The starting design was a 65-residue minibinder whose three helices lay against a largely helical face of an HPr domain-containing protein from Eubacteriales.

Target sequence: MQMKRGIFMVCRTMVLNNKTGLHMRPAGLLVGEANRCRSHIMMIHGEHKMNCKSLMSLLAFPVPPGDEVTIECEGEDEEQDLERITDFIAHLE

Starting binder sequence: MRAEEEEERGESEREERAIERIARRLQRSGEGALRYLRYLLREFRGNPENRRVVEKLIRRLEEEQ

Predicted complex (target, then binder):
Amino acid sequence: MQMKRGIFMVCRTMVLNNKTGLHMRPAGLLVGEANRCRSHIMMIHGEHKMNCKSLMSLLAFPVPPGDEVTIECEGEDEEQDLERITDFIAHLE
Amino acid sequence: MRAEEEEERGESEREERAIERIARRLQRSGEGALRYLRYLLREFRGNPENRRVVEKLIRRLEEEQ
């Protein structure tokens, strides 16, 4: 049996409460914030897993307002970055 | 054509189709999209991959008048 140190990444599910969902302006803001983080940051909505550091990725599959998303962070700072990104998303307008 | 060059061409064509799809969506659902894309050029000054995407989107939107 192989010993494991714990979870390979962290994640949190939340609802997009902003008025427009993750359309162009909120997507651009999120890409900017995610690129300030060192973690690999993915957003899962439905069957799509999108790179939060990539504008094209987020714009290719817009998330409607009121929908659920799951944020995954992986890296040395994964817990701090998860809190930072989920808080940022919660305050999108 | 070498396999490496063919793979790069396929990825470029896929990217261009995604850019076209995104641009078409932006034209349908958002006003002031061009103004905001120009703002993003400044925000992504240090982020060449995202800046390139913004530049391609601007070009597509300007072609539609």

On the binder's first helix, Glu15, Ile19 and Ile22 covered a patch formed by target Met56, Leu59 and Ala60, while binder Leu26 reached target Met24. The second helix ran across target Met24, Arg25, Gly28 and Val31. Beyond it, binder Asn47 hydrogen-bonded to target Asn35, and binder Asn50 to the backbone of target Lys53 and Leu55. All structures and binding effects here were computed rather than measured, and may be mistaken.

## Design 1: R21L

Arg21, on the binder's first helix, only grazed target Ala60. Changing it to leucine was predicted to be neutral. Leu21 made no lasting contact, although binder Ala18 now met target Met56. The position seemed too peripheral to matter much, and the starting design was retained.

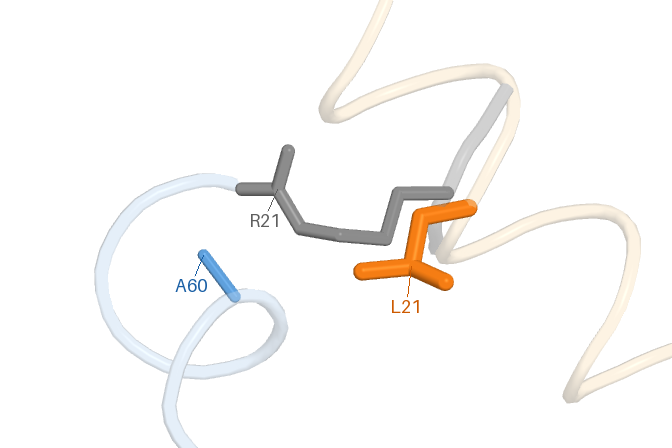
R21L beside target Ala60, with the old side chain in gray, the new one in orange and the target in blue. Throughout, dashed lines are the polar contacts of just the one model drawn; the text counts only contacts that most of the models share.

## Design 2: F44K

Binder Phe44, on the second helix, rested against target Val31. With lysine there, the design scored below the starting one and was set aside. Lys44 found no steady partner, and binder Tyr36 lost its hydrogen bond to the backbone of target Arg25, though binder Asn50 gained contact with target Leu55. A flexible, charged side chain was probably a poor substitute for a ring covering valine.

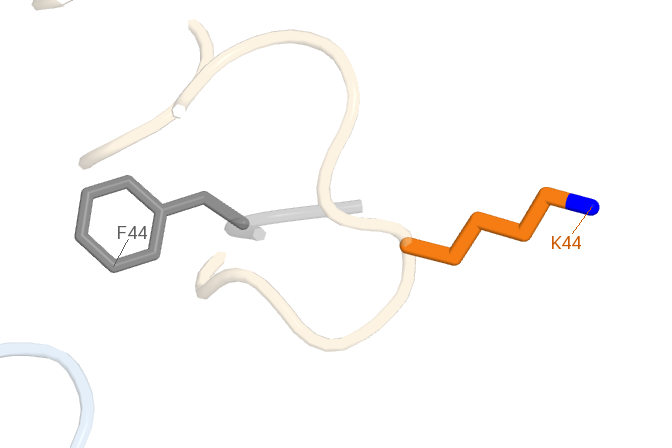
F44K, with the old binder laid onto the new pose and no target residue near enough to draw.

## Design 3: L26Y

Leu26, the first-helix residue lying against target Met24, became tyrosine. The change was predicted to boost binding. Tyr26 kept the methionine contact, reached target His23 and hydrogen-bonded to the Met24 backbone, while binder Ala18 settled against target Met56. Tyrosine plausibly suited the spot because its ring preserved nonpolar packing while its hydroxyl could reach a polar partner. This became the best design so far.

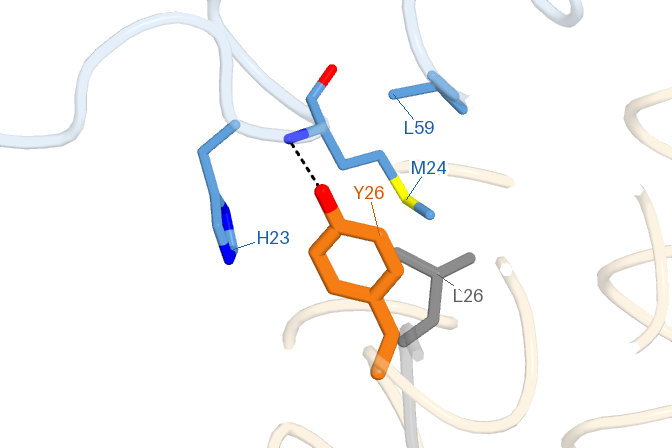
L26Y with target His23, Met24 and Leu59.

## Design 4: R21L and A33F

R21L returned, paired with A33F on the second helix. Binder Arg21 had only brushed target Ala60, and binder Ala33 target Met24. The pair scored far below the best design so far and was dropped. Leu21 had no stable contact, while Phe33 pressed against target Met24 and binder Leu37 lost its hold there. Since R21L had been neutral earlier, suspicion fell on the bulky ring.

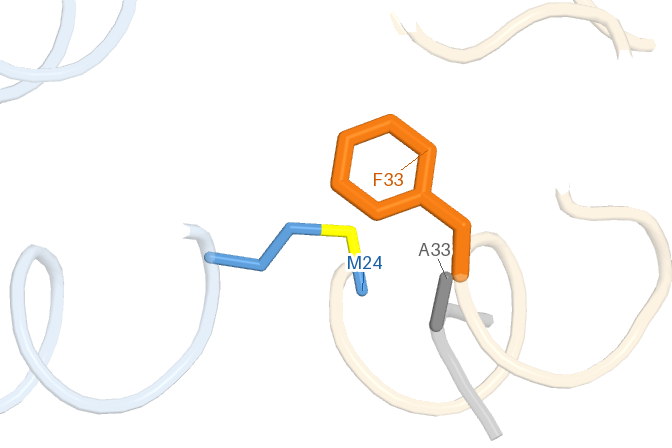
A33F beside target Met24.

## Design 5: Y36E and N50L

Binder Tyr36, on the second helix, lay against target Met24 and Arg25 and bonded to the latter's backbone; Asn50, on the third, bonded to the backbone of target Lys53 and Leu55. Replacing them with glutamate and leucine, respectively, was expected to hurt, and neither was kept.

Glu36 preserved the tyrosine's contacts, but Leu50 traded its hydrogen bonds for packing against target Val31. Contacts changed elsewhere too: binder Phe44 left target Val31 and binder Ile22 left target Ala60, while binder Tyr39 and Glu43 met target Arg25 and Leu29. The missing backbone bonds were a plausible cause, but the two changes could not be separated.

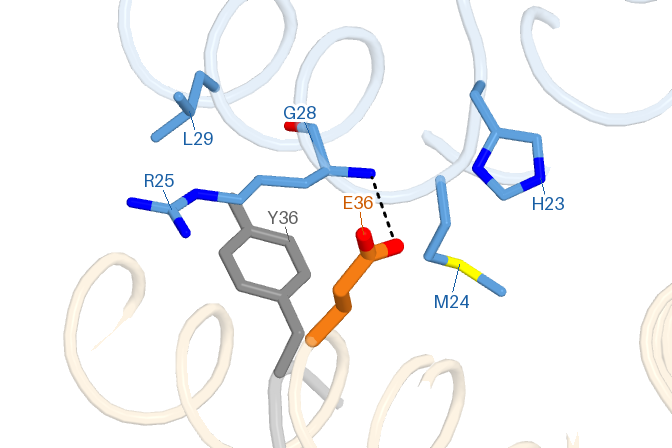
Y36E with target His23, Met24, Arg25, Gly28 and Leu29.

## Design 6: E7A

Glu7, early in the binder's first helix, had no regular contact with the target. An alanine there scored level with the best design so far. It made no contact either, which probably explained the indifference, and Glu7 stayed.

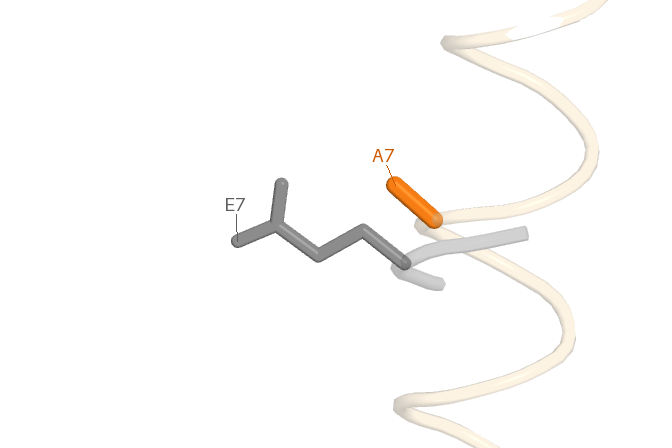
E7A, with no target residue close enough to show.

## Design 7: L40T

Leu40, on the binder's second helix, lightly touched target Gly28 and Leu55. Threonine in its place was predicted to diminish binding and was not adopted. The shorter, more polar side chain no longer reliably reached the target, suggesting that even leucine's light nonpolar contact was worth having.

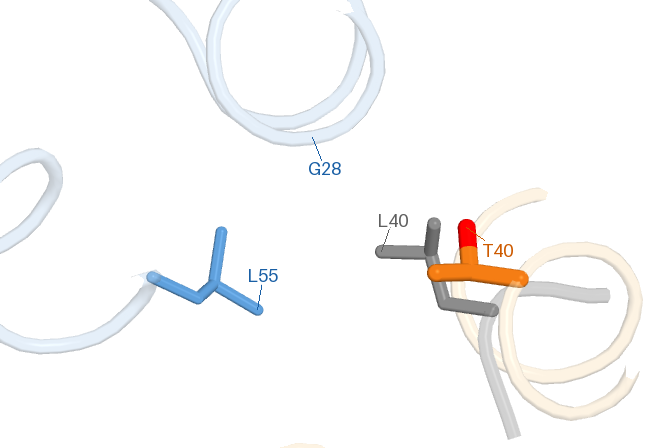
L40T near target Gly28 and Leu55.

## Design 8: N50H

Binder Asn50, the hydrogen-bonding partner of the target backbone at Lys53 and Leu55, was changed to histidine. This was predicted to be strongly deleterious, so the asparagine remained. The binder could not be placed reliably, leaving its new contacts unknown. Perhaps the larger ring could not reproduce the geometry of the small amide.

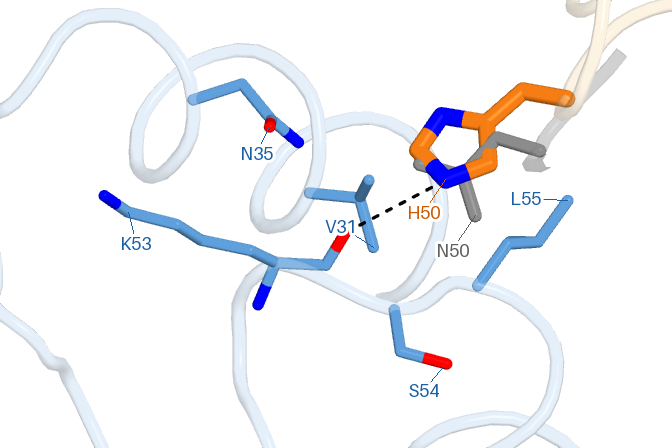
N50H with target Val31, Asn35, Lys53, Ser54 and Leu55.

## Design 9: E6L and Y36F

Binder Glu6, a first-helix residue with no steady target contact, became leucine. Binder Tyr36, which touched target Met24 and Arg25 and bonded to the Arg25 backbone, became phenylalanine. Together the changes were expected to help, and both were carried forward in the new best design so far.

Phe36 gave up the hydrogen bond but spread across target Met24, Arg25, Gly28 and Leu29, whereas Leu6 stayed out of the interface. Shedding the hydroxyl may have let the ring sit more snugly on the target helix. That made Y36F the likelier contributor, although it was not tested alone.

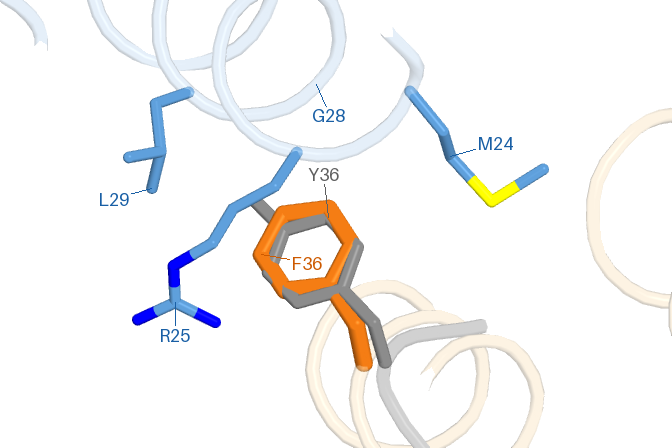
Y36F with target Met24, Arg25, Gly28 and Leu29.

## Design 10: A33F

Binder Ala33, just within reach of target Met24, was now changed to phenylalanine by itself. The design scored far below the best so far and was discarded. As in design 4, Phe33 engaged target Met24 while binder Leu37 lost it. The ring apparently crowded out a better-placed neighbor one helical turn away.

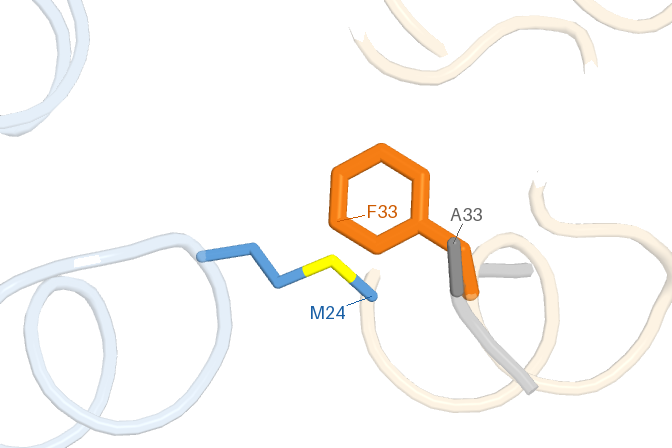
A33F next to target Met24.

## Design 11: E15H

Glu15, on the binder's first helix, leaned on target Met56. Swapping it for histidine was predicted to leave binding about unchanged. His15 made the same contact, so the position seemed to supply packing rather than a needed negative charge. The glutamate was kept.

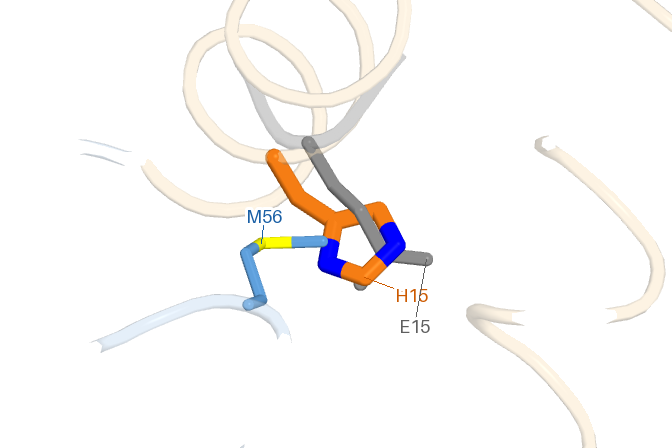
E15H beside target Met56.

## Design 12: M1Q and E4A

Neither Met1, at the binder's tip, nor Glu4, on its first helix, engaged the target. Changing them to glutamine and alanine was predicted to be neutral. The replacements were equally uninvolved, and neither was carried forward.

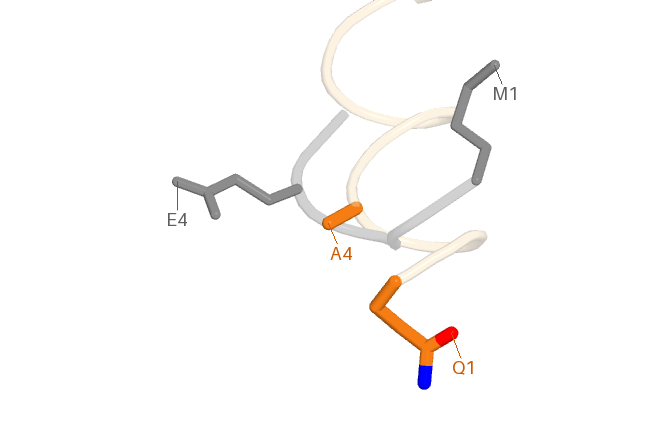
M1Q and E4A, with the old binder overlaid on the new pose and no target residue in drawing range.

## Design 13: R2N

Arg2, in the binder's opening loop, had no lasting target partner. Asparagine there was expected neither to help nor to hurt. It also found no partner, suggesting that the charge mattered little, and Arg2 was retained.

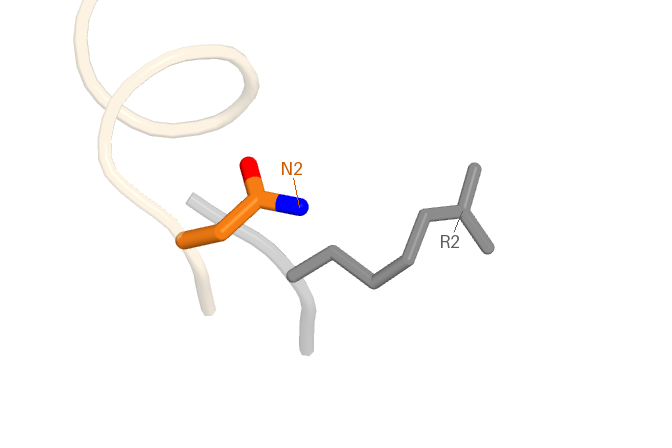
R2N, with no target residue near enough to appear.

## Design 14: E4A and E8G

Binder Glu4 and Glu8, both outside the interface on the first helix, became alanine and glycine. The design scored about even with the best so far and did not replace it. Neither new residue engaged the target. Glycine tends to loosen helices, but any such cost did not show here.

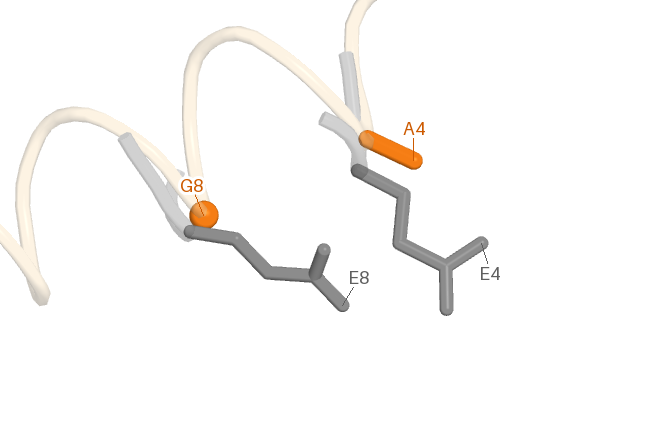
E4A and E8G, too far from the target for any of its residues to be drawn.

## Design 15: L57K

Leu57, on the binder's third helix, made only glancing contact with target Met24 and Leu59. Lysine at this position was predicted to diminish binding sharply and was rejected. No trustworthy pose emerged, so contacts could not explain the result. The leucine may have supported the binder's core at the edge of the interface, where burying a charge would be costly.

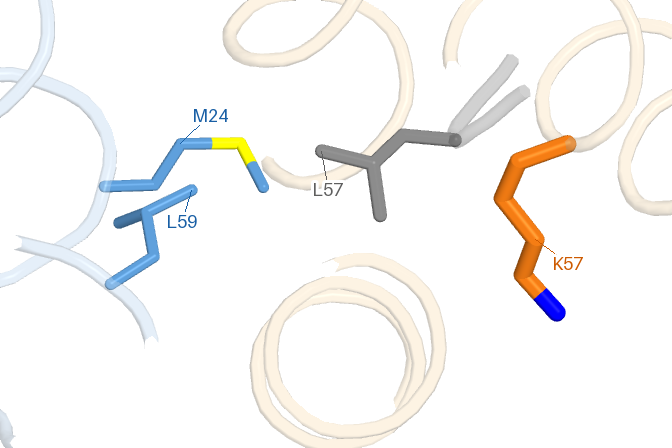
L57K laid onto the earlier design's pose, with target Met24 and Leu59.

## Design 16: E4A and E7A

Alanines replaced binder Glu4 and Glu7, first-helix residues that had no hold on the target. The predicted effect was neutral, and the glutamates stayed. Neither alanine made a steady contact, in keeping with the other changes at this end.

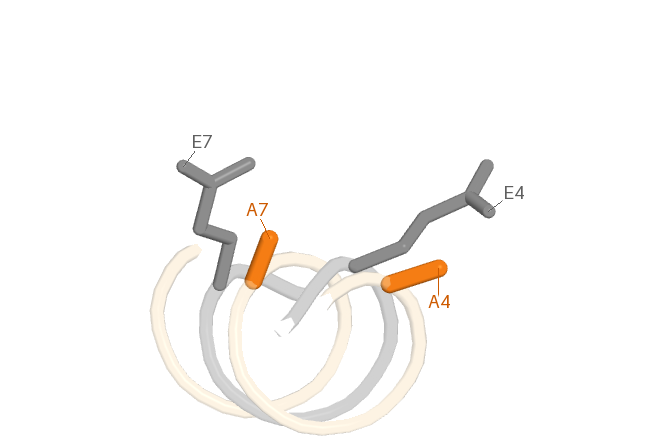
E4A and E7A, with no target residue close enough to draw.

## Design 17: L40H

Binder Leu40, now resting on target Gly28, was changed to histidine. This was expected to hurt and was not kept. His40 hydrogen-bonded to the backbone of target Met24 and Arg25 and touched target Arg25, Gly28 and Leu29, but binder Phe36 lost its contacts with the last two. The new bonds probably did not repay burying a polar ring and disturbing the phenylalanine. As with threonine, a more polar residue fared worse than leucine.

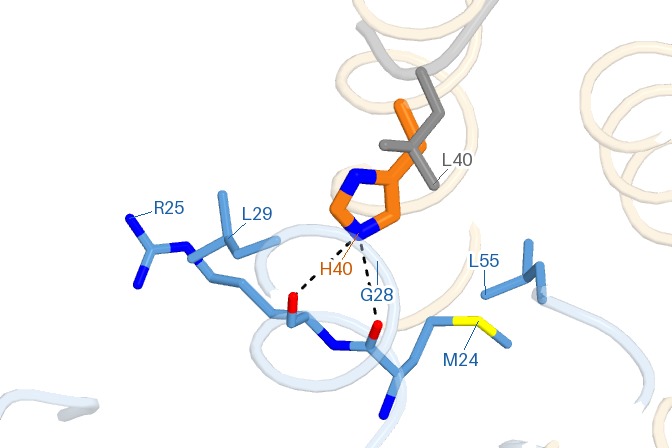
L40H among target Met24, Arg25, Gly28, Leu29 and Leu55.

## Design 18: F36Y and N50V

Binder Phe36, spanning target Met24, Arg25, Gly28 and Leu29, reverted to tyrosine, while binder Asn50, bonded to the backbone of target Lys53 and Leu55, became valine. The combination was predicted to be highly deleterious and was dropped.

The binder shifted on the target. Val50 lay against target Gly28, Val31 and Leu55, and Tyr36 only skimmed target Met24 and Arg25. Despite some new contacts elsewhere, binder Tyr26 lost target His23 and its backbone bond, and binder Leu37 lost target Met24. Because Tyr36 had suited the original pose, losing the Asn50 bonds was the likelier trigger, though N50V was not tested separately.

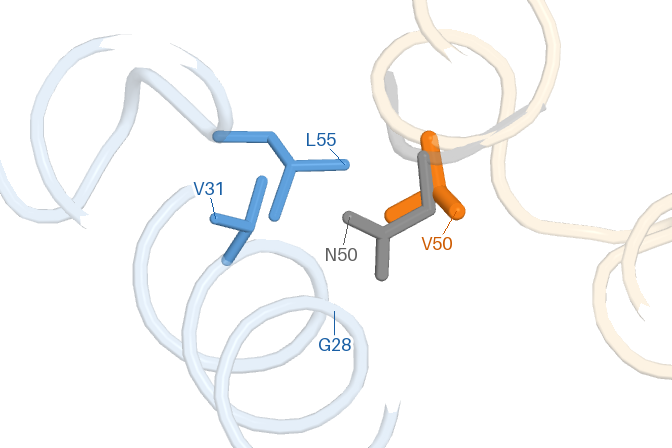
N50V with target Gly28, Val31 and Leu55, the old binder laid onto the new pose.

## The final design and what the target wants

The best design overall was design 9, carrying E6L, L26Y and Y36F. It scored above the start, and its interface was predicted with confidence.

Final binder sequence: MRAEELEERGESEREERAIERIARRYQRSGEGALRFLRYLLREFRGNPENRRVVEKLIRRLEEEQ

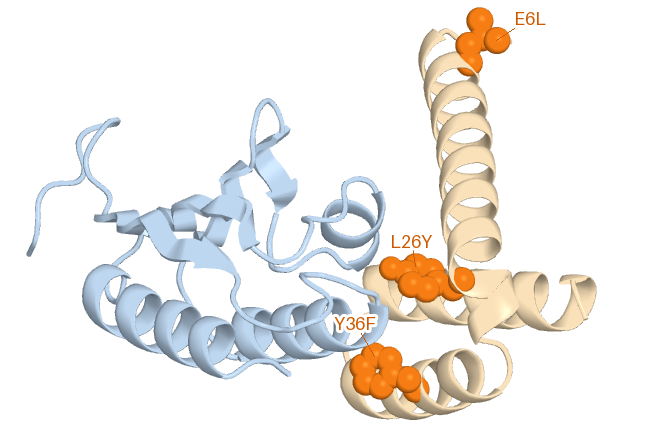
The whole final complex, with the target in pale blue, the binder in pale orange and the side chains that differ from the start as orange spheres.

The predictions favored nonpolar cover for the target's two interface methionines: binder Tyr26, Phe36 and Leu37 around Met24, and binder Ile19 and Val53 on Met56, joined by either glutamate or histidine at 15. Binder position 26 did best with a ring that could also hydrogen-bond, and 36 apparently with a plain aromatic ring. Leucine at 40 and phenylalanine at 44 suited target Gly28 and Val31, while binder Ile22 covered target Leu59.

Polar contacts framed this patch. Binder Arg25 bonded to the backbone of target Leu59, binder Asn47 bonded to target Asn35, and binder Glu43 formed a salt bridge with target Arg36. The predictions particularly favored keeping binder Asn50 against the target backbone, since every design that replaced it scored lower.

They argued against a bulky ring at binder position 33, polar residues at 40, and lysine at 44 or 57, even where the original side chain scarcely met the target. Changes confined to the binder's first eight residues made little predicted difference.